# Substitutions in a minibinder against an enamine/imine deaminase

The target was an enamine/imine deaminase from Pseudomonadota. Its site comprised two loop stretches and the face of a neighbouring helix.

Target sequence: MAMIERIETGIAPSSAPISDAVRAGKHVWLVAIAEDPVSGEIVAGGIEAQARRCIQNLEIAVKAAGGSLRNLVMVQIFLIDSADASGMNAVYREFFTEQPFPVRATVVVKELLAEGLRIEMTATAVLG

Starting minibinder, 88 residues: SSFEAVRNLAAAGKVFKLVEELLESKSEQEALYIMREIYRQVKENGPNISREDLEKLLSIFRRLTKYYGAKALVKLLRKAIAEADAAN

Co-folded model of the target and the binder:
């Protein structure tokens, strides 16, 4: 039975009981928001800047777990405005360029719980 | 005072040592951890760092753009310098 490990990602810690990455065996569960990984502040610049920061934070976290974005098998994307979908997808295409692509669900929620945040992502990875 | 001068030297020295460690870091994750510590030290001890040393740090981090958090640290250092100027 695989032990559950909290992965130290180096991203600015939360005061809440939340991990950015958890690993059990070859499986990794990940969450990211559009925060500067040093200061913890939500980045400005609208959906394109926030999507880029968010995916870069996922990349930091999965690398800390021993993988890469190519190990992602599932991505869930939470937006607060459907008008942001095309800008988010344009950025997403820059990072996910080779098949097989992870499965993906994208939804619009009423709000995200950090001031100014327009996007949050969860992901699952399978390490080699 | 001599106590204040020693405290200021110790605060600045701690940050400059971390900059040296940053430049010697061997992984993205190690660099990020060190950048977070530099950020914390400047945020907590900025008033104890001389204006001259804050300017040196600002100059360094404006050049170190490849590290995550460099922009956040530049913003923090500018704030610390502004606060040092306002205290005079």
């Amino acid at each position: 039975m695989a032990m559950i490990e909290r992965i130290e990602t180096g991203i600015a810690p939360s005061s809440a009981p939340i991990s950015d990455a958890v690993r059990a065996g070859k499986h990794v569960w990940l969450v990211a928001i559009a925060e500067d990984p040093v200061s913890g502040e939500i980045v400005a610049g609208g959906i394109e800047a926030q999507a880029r920061r968010c995916i870069q934070n996922l990349e930091i976290a999965v690398k800390a777990a021993g993988g890469s974005l190519r190990n992602l098998v599932m991505v869930q994307i939470f937006l607060i405005d459907s008008a942001d979908a095309s800008g988010m997808n344009a950025v997403y295409r820059e990072f996910f360029t080779e098949q097989p692509f992870p499965v993906r669900a994208t939804v619009v929620v009423k709000e995200l719980l950090a001031e100014g945040l327009r996007i949050e992502m969860t992901a699952t990875a399978v390490l080699g | 005072s001599s106590f204040e001068a020693v405290r200021n030297l110790a605060a600045a020295g701690k940050v400059f040592k971390l900059v040296e460690e940053l430049l010697e870091s061997k992984s993205e994750q190690e660099a990020l951890y060190i950048m977070r510590e530099i950020y914390r030290q400047v945020k907590e001890n900025g008033p104890n760092i001389s204006r001259e040393d804050l300017e040196k740090l600002l100059s360094i981090f404006r050049r170190l753009t490849k590290y995550y958090g460099a922009k956040a640290l530049v913003k923090l250092l500018r704030k610390a310098i502004a606060e040092a100027d306002a205290a005079n």

All structures and outcomes were computed rather than measured, and could be mistaken.

In the starting model, binder helix 2 lay across the target loops spanning Glu8 to Pro13 and Asp36 to Glu41, while binder Tyr68 reached the target helix at Arg53 and Ile60. All substitutions were in the binder, and each trial was made on the running best, initially the starting design.

## Helix 2 and the loop before helix 4

Trial 1 changed leucine 32 to phenylalanine, arginine 36 to isoleucine and glycine 69 to asparagine, and predicted binding was greatly weakened relative to the running best. Binder Leu32 had rested against target Gly10, Ile11 and Pro37, and binder Arg36 had hydrogen-bonded to the target Gly10 backbone. An isoleucine side chain cannot make that bond, although the variant could not be placed reliably enough to show what went amiss.

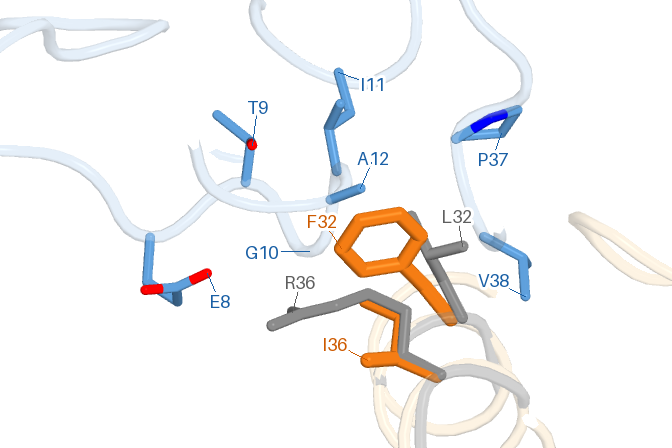
Leucine 32 to phenylalanine and arginine 36 to isoleucine, overlaid on the earlier pose, with old side chains gray, new ones orange and target residues, including Gly10 and Pro37, blue. In every panel, a dashed line is a polar contact in that particular model; the text goes by what most predictions agree on, which may be fewer bonds.

With leucine 32 to alanine and alanine 72 to valine installed, trial 2 gave a far inferior predicted binder. Its placement was uncertain, but alanine probably left the leucine's space unfilled. Valine also added bulk where binder Ala72, in helix 4, had grazed target Asp36 and Ser39.

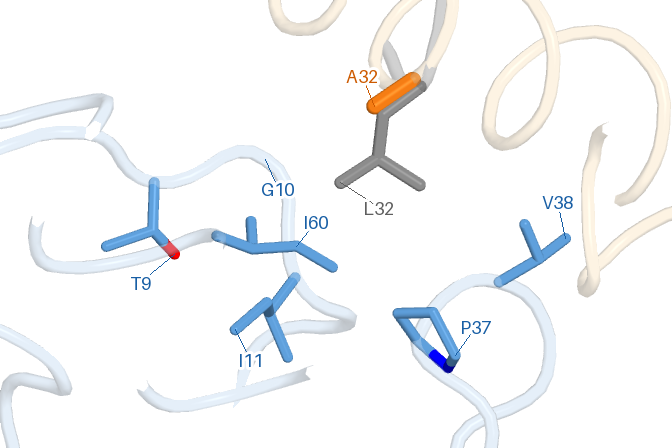
Leucine 32 to alanine, overlaid on the earlier pose near target Gly10, Ile11 and Pro37.

Given leucine 54 to phenylalanine, lysine 56 to isoleucine and tyrosine 68 to proline in trial 3, expected binding was diminished. Of these binder residues, only Tyr68 had held steady contacts, with target Pro37, Arg53 and Ile60. No dependable complex emerged, and losing that ring could not be separated from the two changes in helix 3.

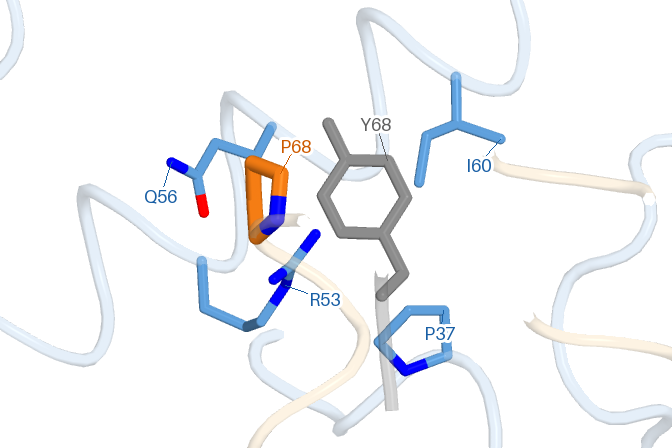
Tyrosine 68 to proline, overlaid on the earlier pose near target Pro37, Arg53 and Ile60.

The trial 4 variant, carrying tyrosine 39 to serine, glycine 69 to asparagine and lysine 75 to tyrosine, was predicted to associate much less readily than the running best. Binder Tyr39 had covered target Val38 and Ser39, and binder Lys75 had formed a salt bridge with target Glu41. The substitutions removed that ring and that charge together, and the binding mode was unresolved.

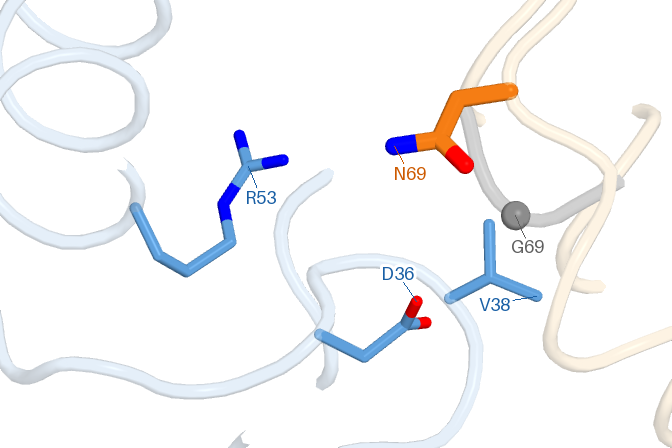
Glycine 69 to asparagine, overlaid on the earlier pose near target Asp36, Val38 and Arg53.

When trial 5 changed leucine 32 to methionine and glycine 69 to valine, modelled binding was far poorer. Methionine kept the hydrophobic character but was more flexible. Binder Gly69 had only brushed target Asp36 and Val38, so valine may have crowded them or strained its own loop, though no reliable structure showed this.

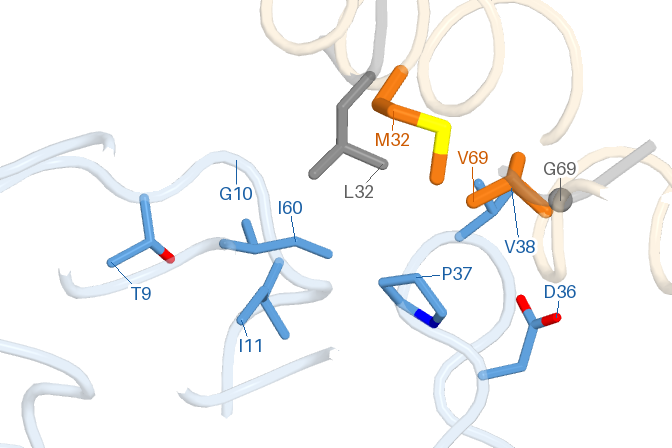
Leucine 32 to methionine and glycine 69 to valine, overlaid on the earlier pose near target Gly10, Asp36 and Pro37.

Trial 6 changed leucine 32 to isoleucine and lysine 75 to glycine, and predicted binding weakened sharply. The variant had no settled placement. Isoleucine branches closer to the backbone than leucine and may have fitted poorly against target Gly10 and Pro37, while glycine could have loosened binder helix 4.

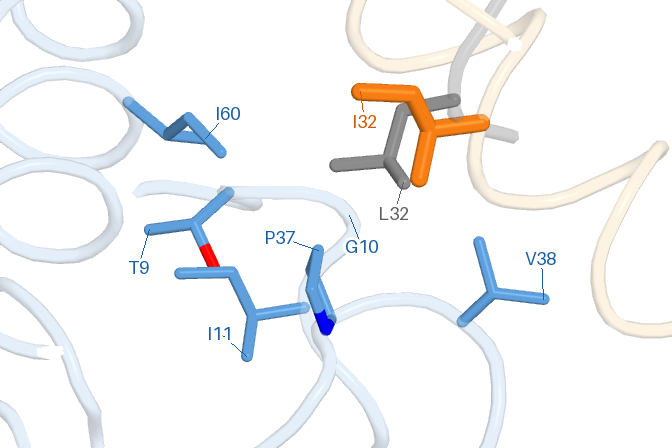
Leucine 32 to isoleucine, with target Gly10, Ile11 and Pro37.

## The target loop around Gly10

With leucine 32 to valine and arginine 36 to histidine, trial 7 produced a much inferior binder in the prediction. Besides its hydrogen bond, binder Arg36 had lain along target Gly10, Ala12, Pro13 and Val38. Both replacements were shorter and plausibly fell short of the loops, but their positions were uncertain.

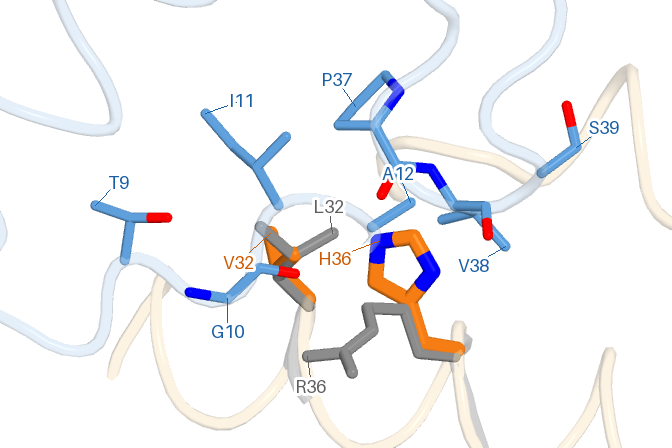
Arginine 36 to histidine and leucine 32 to valine, overlaid on the earlier pose near target Gly10, Ala12 and Val38.

Given glutamine 29 to histidine, arginine 36 to glutamine and tyrosine 39 to asparagine in trial 8, expected binding was greatly diminished. Binder Gln29 had hydrogen-bonded to the target Glu8 backbone, so all three substitutions fell on the contact face of helix 2. No clear binding mode remained, suggesting that polar groups alone could not replace the original reach and packing.

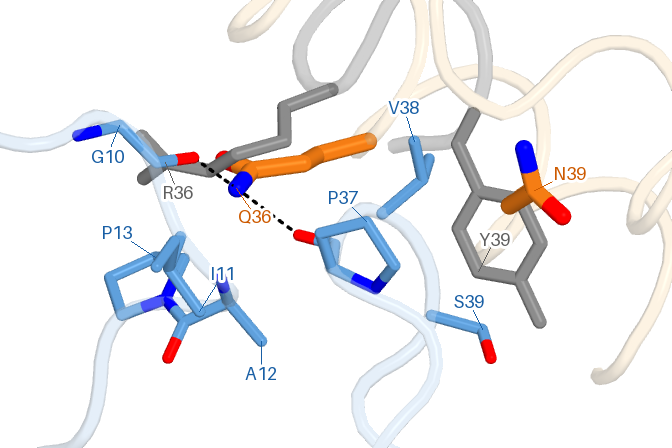
Arginine 36 to glutamine and tyrosine 39 to asparagine, with target Gly10, Val38 and Ser39.

Carrying glutamine 29 to phenylalanine, leucine 32 to isoleucine and arginine 36 to threonine, the trial 9 variant was predicted to associate far less readily. Its contacts could not be assigned. Threonine was probably too short to reach the target Gly10 backbone, and it favors helices less than arginine does.

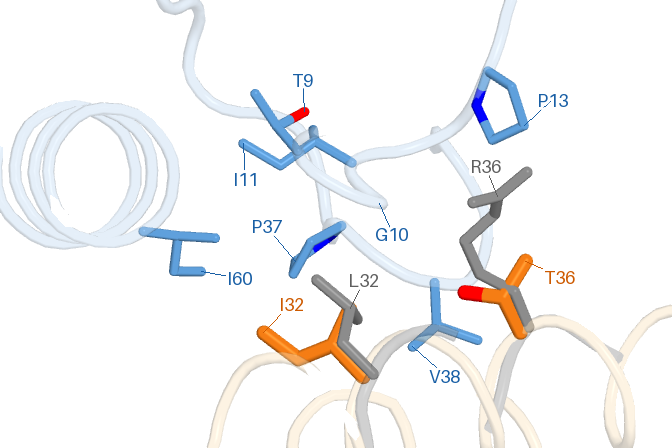
Arginine 36 to threonine and leucine 32 to isoleucine, with target Gly10, Pro13 and Pro37.

When trial 10 changed leucine 32 to glycine, arginine 36 to glutamate and glycine 69 to asparagine, computed binding was much poorer. No trustworthy complex resulted. Glycine offered no side chain to target Pro37, and glutamate, unlike arginine, could not donate a hydrogen bond to a backbone carbonyl. The starting design remained the running best.

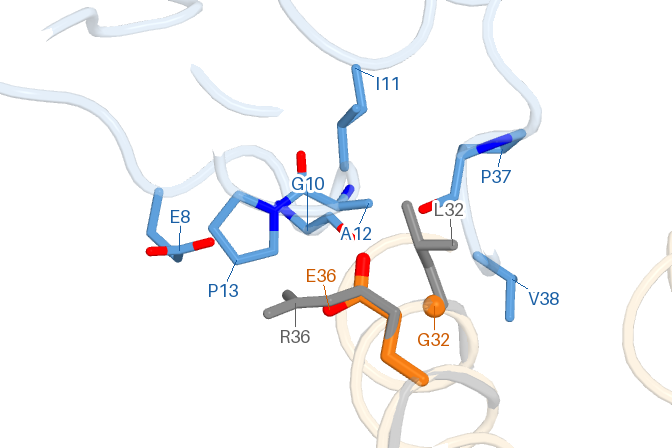
Arginine 36 to glutamate and leucine 32 to glycine, overlaid on the earlier pose near target Gly10, Pro13 and Pro37.

Trial 11 changed lysine 14 to arginine, glutamine 29 to valine and asparagine 48 to lysine, and predicted binding improved. Binder position 29 traded its hydrogen bond to target Glu8 for packing against target Thr9, while binder positions 14 and 48 made no lasting contact before or after. Elsewhere, binder Leu32 lost target Ile11, and binder Lys75 lost its salt bridge. A compact nonpolar contact may have been worth more than a hydrogen bond competing with water, but valine was not tested alone. All three substitutions were carried forward.

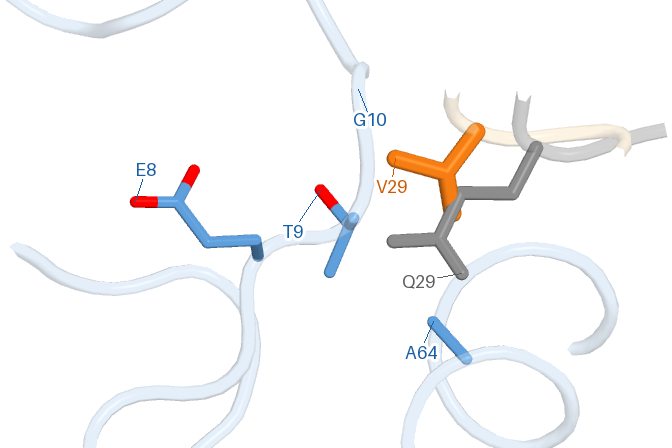
Glutamine 29 to valine, with target Glu8, Thr9, Gly10 and Ala64.

With alanine 11 to serine and tyrosine 33 to lysine installed, trial 12 gave a superior predicted binder. Binder Tyr33 had hydrogen-bonded to target Glu8 and leaned on target Gly10, whereas lysine only skimmed both. Binder position 11 stayed without steady contact, and binder Glu28 gained a salt bridge to target Lys63, also seen in the starting model. Lysine's positive charge may have suited the acidic Glu8, though the contacts did not clearly explain the gain. Both substitutions were kept.

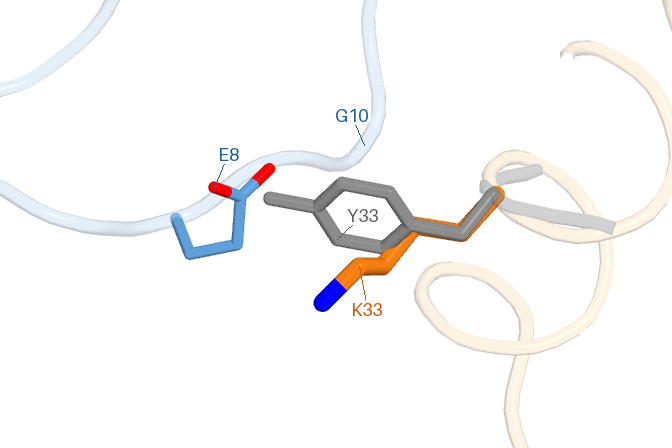
Tyrosine 33 to lysine, with target Glu8 and Gly10.

## The target loop around Val38 and the adjoining helix

Given arginine 36 to tyrosine, glycine 69 to alanine and alanine 72 to leucine in trial 13, expected binding fell far below the running best. The variant's orientation was unclear. A rigid ring probably could not reproduce arginine's bond to target Gly10, and the other substitutions added bulk beside target Asp36.

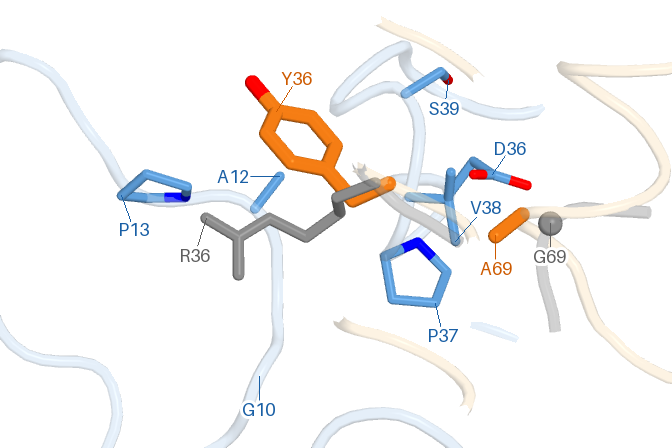
Arginine 36 to tyrosine and glycine 69 to alanine, overlaid on the earlier pose near target Gly10, Asp36 and Val38.

The trial 14 variant, with arginine 36 to alanine, tyrosine 68 to tryptophan and glycine 69 to valine, was predicted to associate much less readily. Alanine removed the long side chain that had touched both target loops. Tryptophan enlarged a ring already lying against target Pro37, Arg53, Gln56 and Ile60, but without a reliable placement any crowding was conjecture.

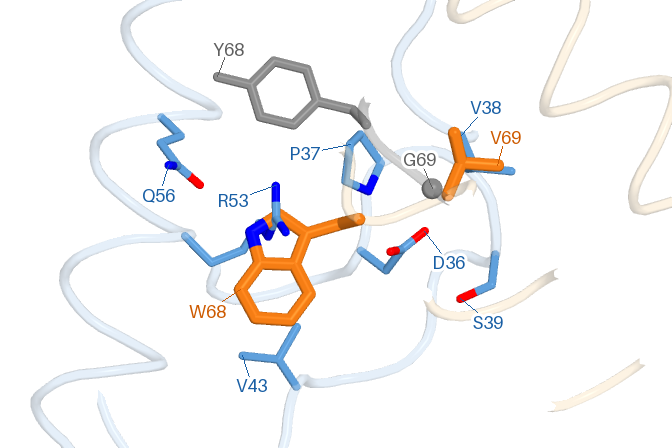
Tyrosine 68 to tryptophan and glycine 69 to valine, overlaid on the earlier pose near target Pro37, Arg53 and Gln56.

When trial 15 changed leucine 32 to serine and glycine 69 to lysine, modelled binding was far poorer. In the running best, binder Leu32 sat against target Gly10, Pro37 and Ile60, a largely nonpolar patch unlikely to suit a small polar serine. Lysine may also have lacked room, although the complex was poorly defined.

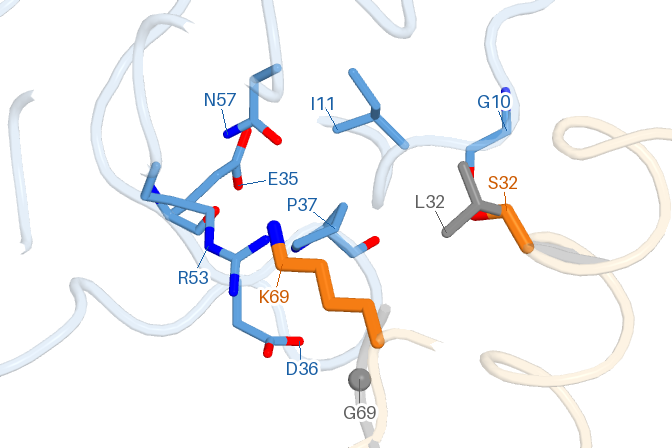
Leucine 32 to serine and glycine 69 to lysine, overlaid on the earlier pose near target Gly10, Asp36 and Pro37.

Trial 16 changed methionine 35 to lysine, tyrosine 68 to proline and alanine 84 to isoleucine, and predicted binding improved. Binder Lys35 kept methionine's contact with target Val38, presumably through its hydrocarbon stem. Binder Pro68 retained only target Ile60, binder position 84 had no steady contact in either form, and binder Glu28 lost its salt bridge. These contacts did not explain the gain. The same proline had accompanied a loss in trial 3, so the surrounding substitutions apparently mattered. All three were carried forward.

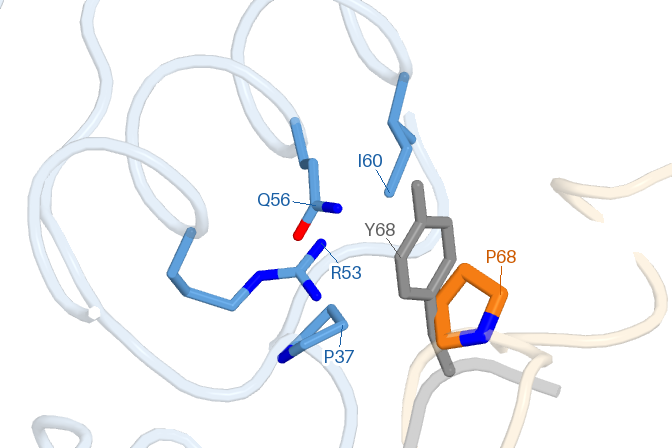
Tyrosine 68 to proline, with target Pro37, Arg53, Gln56 and Ile60.

With arginine 36 to phenylalanine, tyrosine 39 to threonine and alanine 72 to arginine, trial 17 gave a far inferior predicted binder. It could not be positioned with confidence. Phenylalanine had no side-chain donor for target Gly10, threonine offered less surface to target Val38, and an arginine that might have paired with target Asp36 did not rescue the combination.

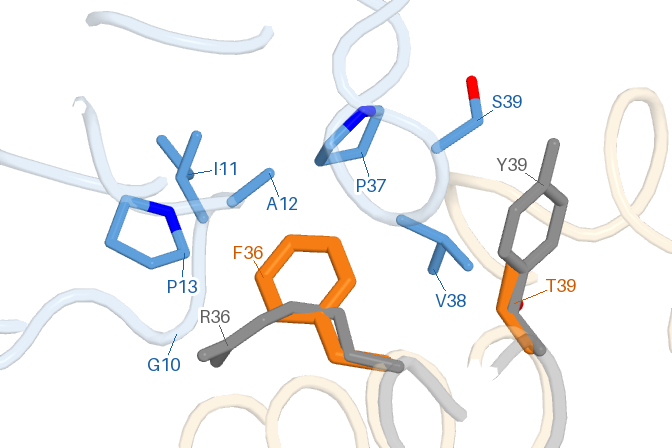
Arginine 36 to phenylalanine and tyrosine 39 to threonine, overlaid on the earlier pose near target Gly10, Val38 and Ser39.

Given lysine 33 to phenylalanine and lysine 35 to isoleucine in trial 18, expected binding was greatly diminished. Binder Phe33 kept target Glu8 and added Gly10, and binder Ile35 still met target Val38. Binder Glu28 regained its salt bridge, while binder Val29 lost a contact with target Glu8. The contacts hardly accounted for so large a drop, but removing positive charge near two loops bearing acidic residues may have contributed.

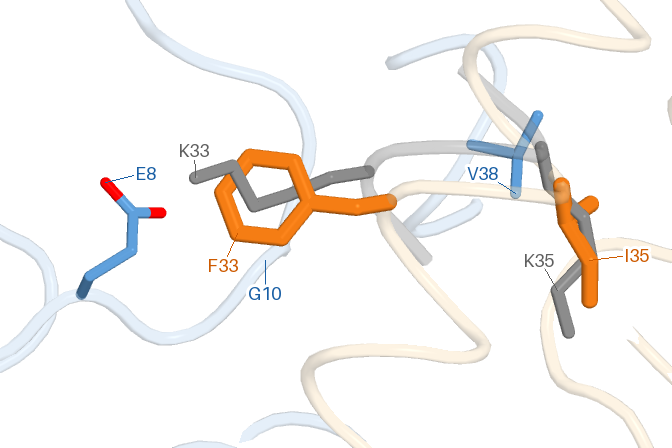
Lysine 33 to phenylalanine and lysine 35 to isoleucine, with target Glu8, Gly10 and Val38.

## The whole interface

The best design came from trial 16 and included the substitutions from trials 11 and 12. It was predicted to bind far better than the starting design, with a confidently modelled interface.

Final sequence: SSFEAVRNLASAGRVFKLVEELLESKSEVEALKIKREIYRQVKENGPKISREDLEKLLSIFRRLTKYPGAKALVKLLRKAIAEIDAAN

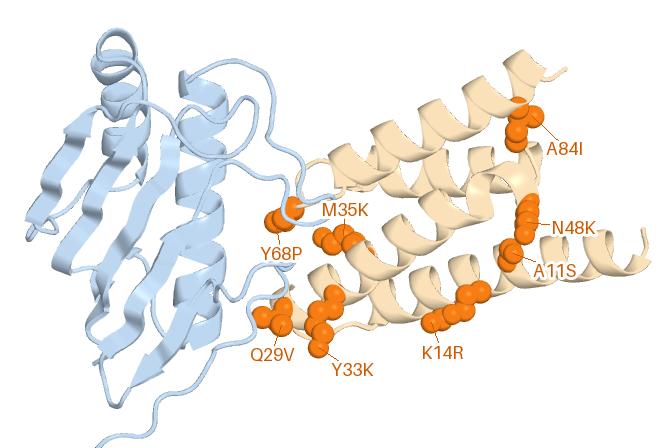
The final complex, with the target pale blue, the binder pale orange and side chains that differ from the start as orange spheres.

The predictions favored an interface carried by binder helix 2. At its centre, hydrophobic Leu32 fitted against target Gly10, Pro37 and Ile60. Binder Arg36 supplied a long hydrogen-bond donor for the target Gly10 backbone, and binder Tyr39 laid a ring over target Val38 and Ser39. Around these, the favored design had a compact Val29 against target Glu8, Thr9 and Ala64, and lysines at binder positions 33 and 35 beside target Glu8 and Val38, respectively. Binder Glu28 and Pro68 both met target Ile60, and neither starting salt bridge was needed.

The predictions disfavored every variant that replaced binder Leu32, Arg36 or Tyr39, enlarged binder Gly69 or Ala72, or made both of those lysines hydrophobic. Because substitutions always came in groups, these were patterns rather than isolated effects. Together they favored preserving the central side chains, keeping small residues beside target Asp36, and retaining positive charge on helix 2.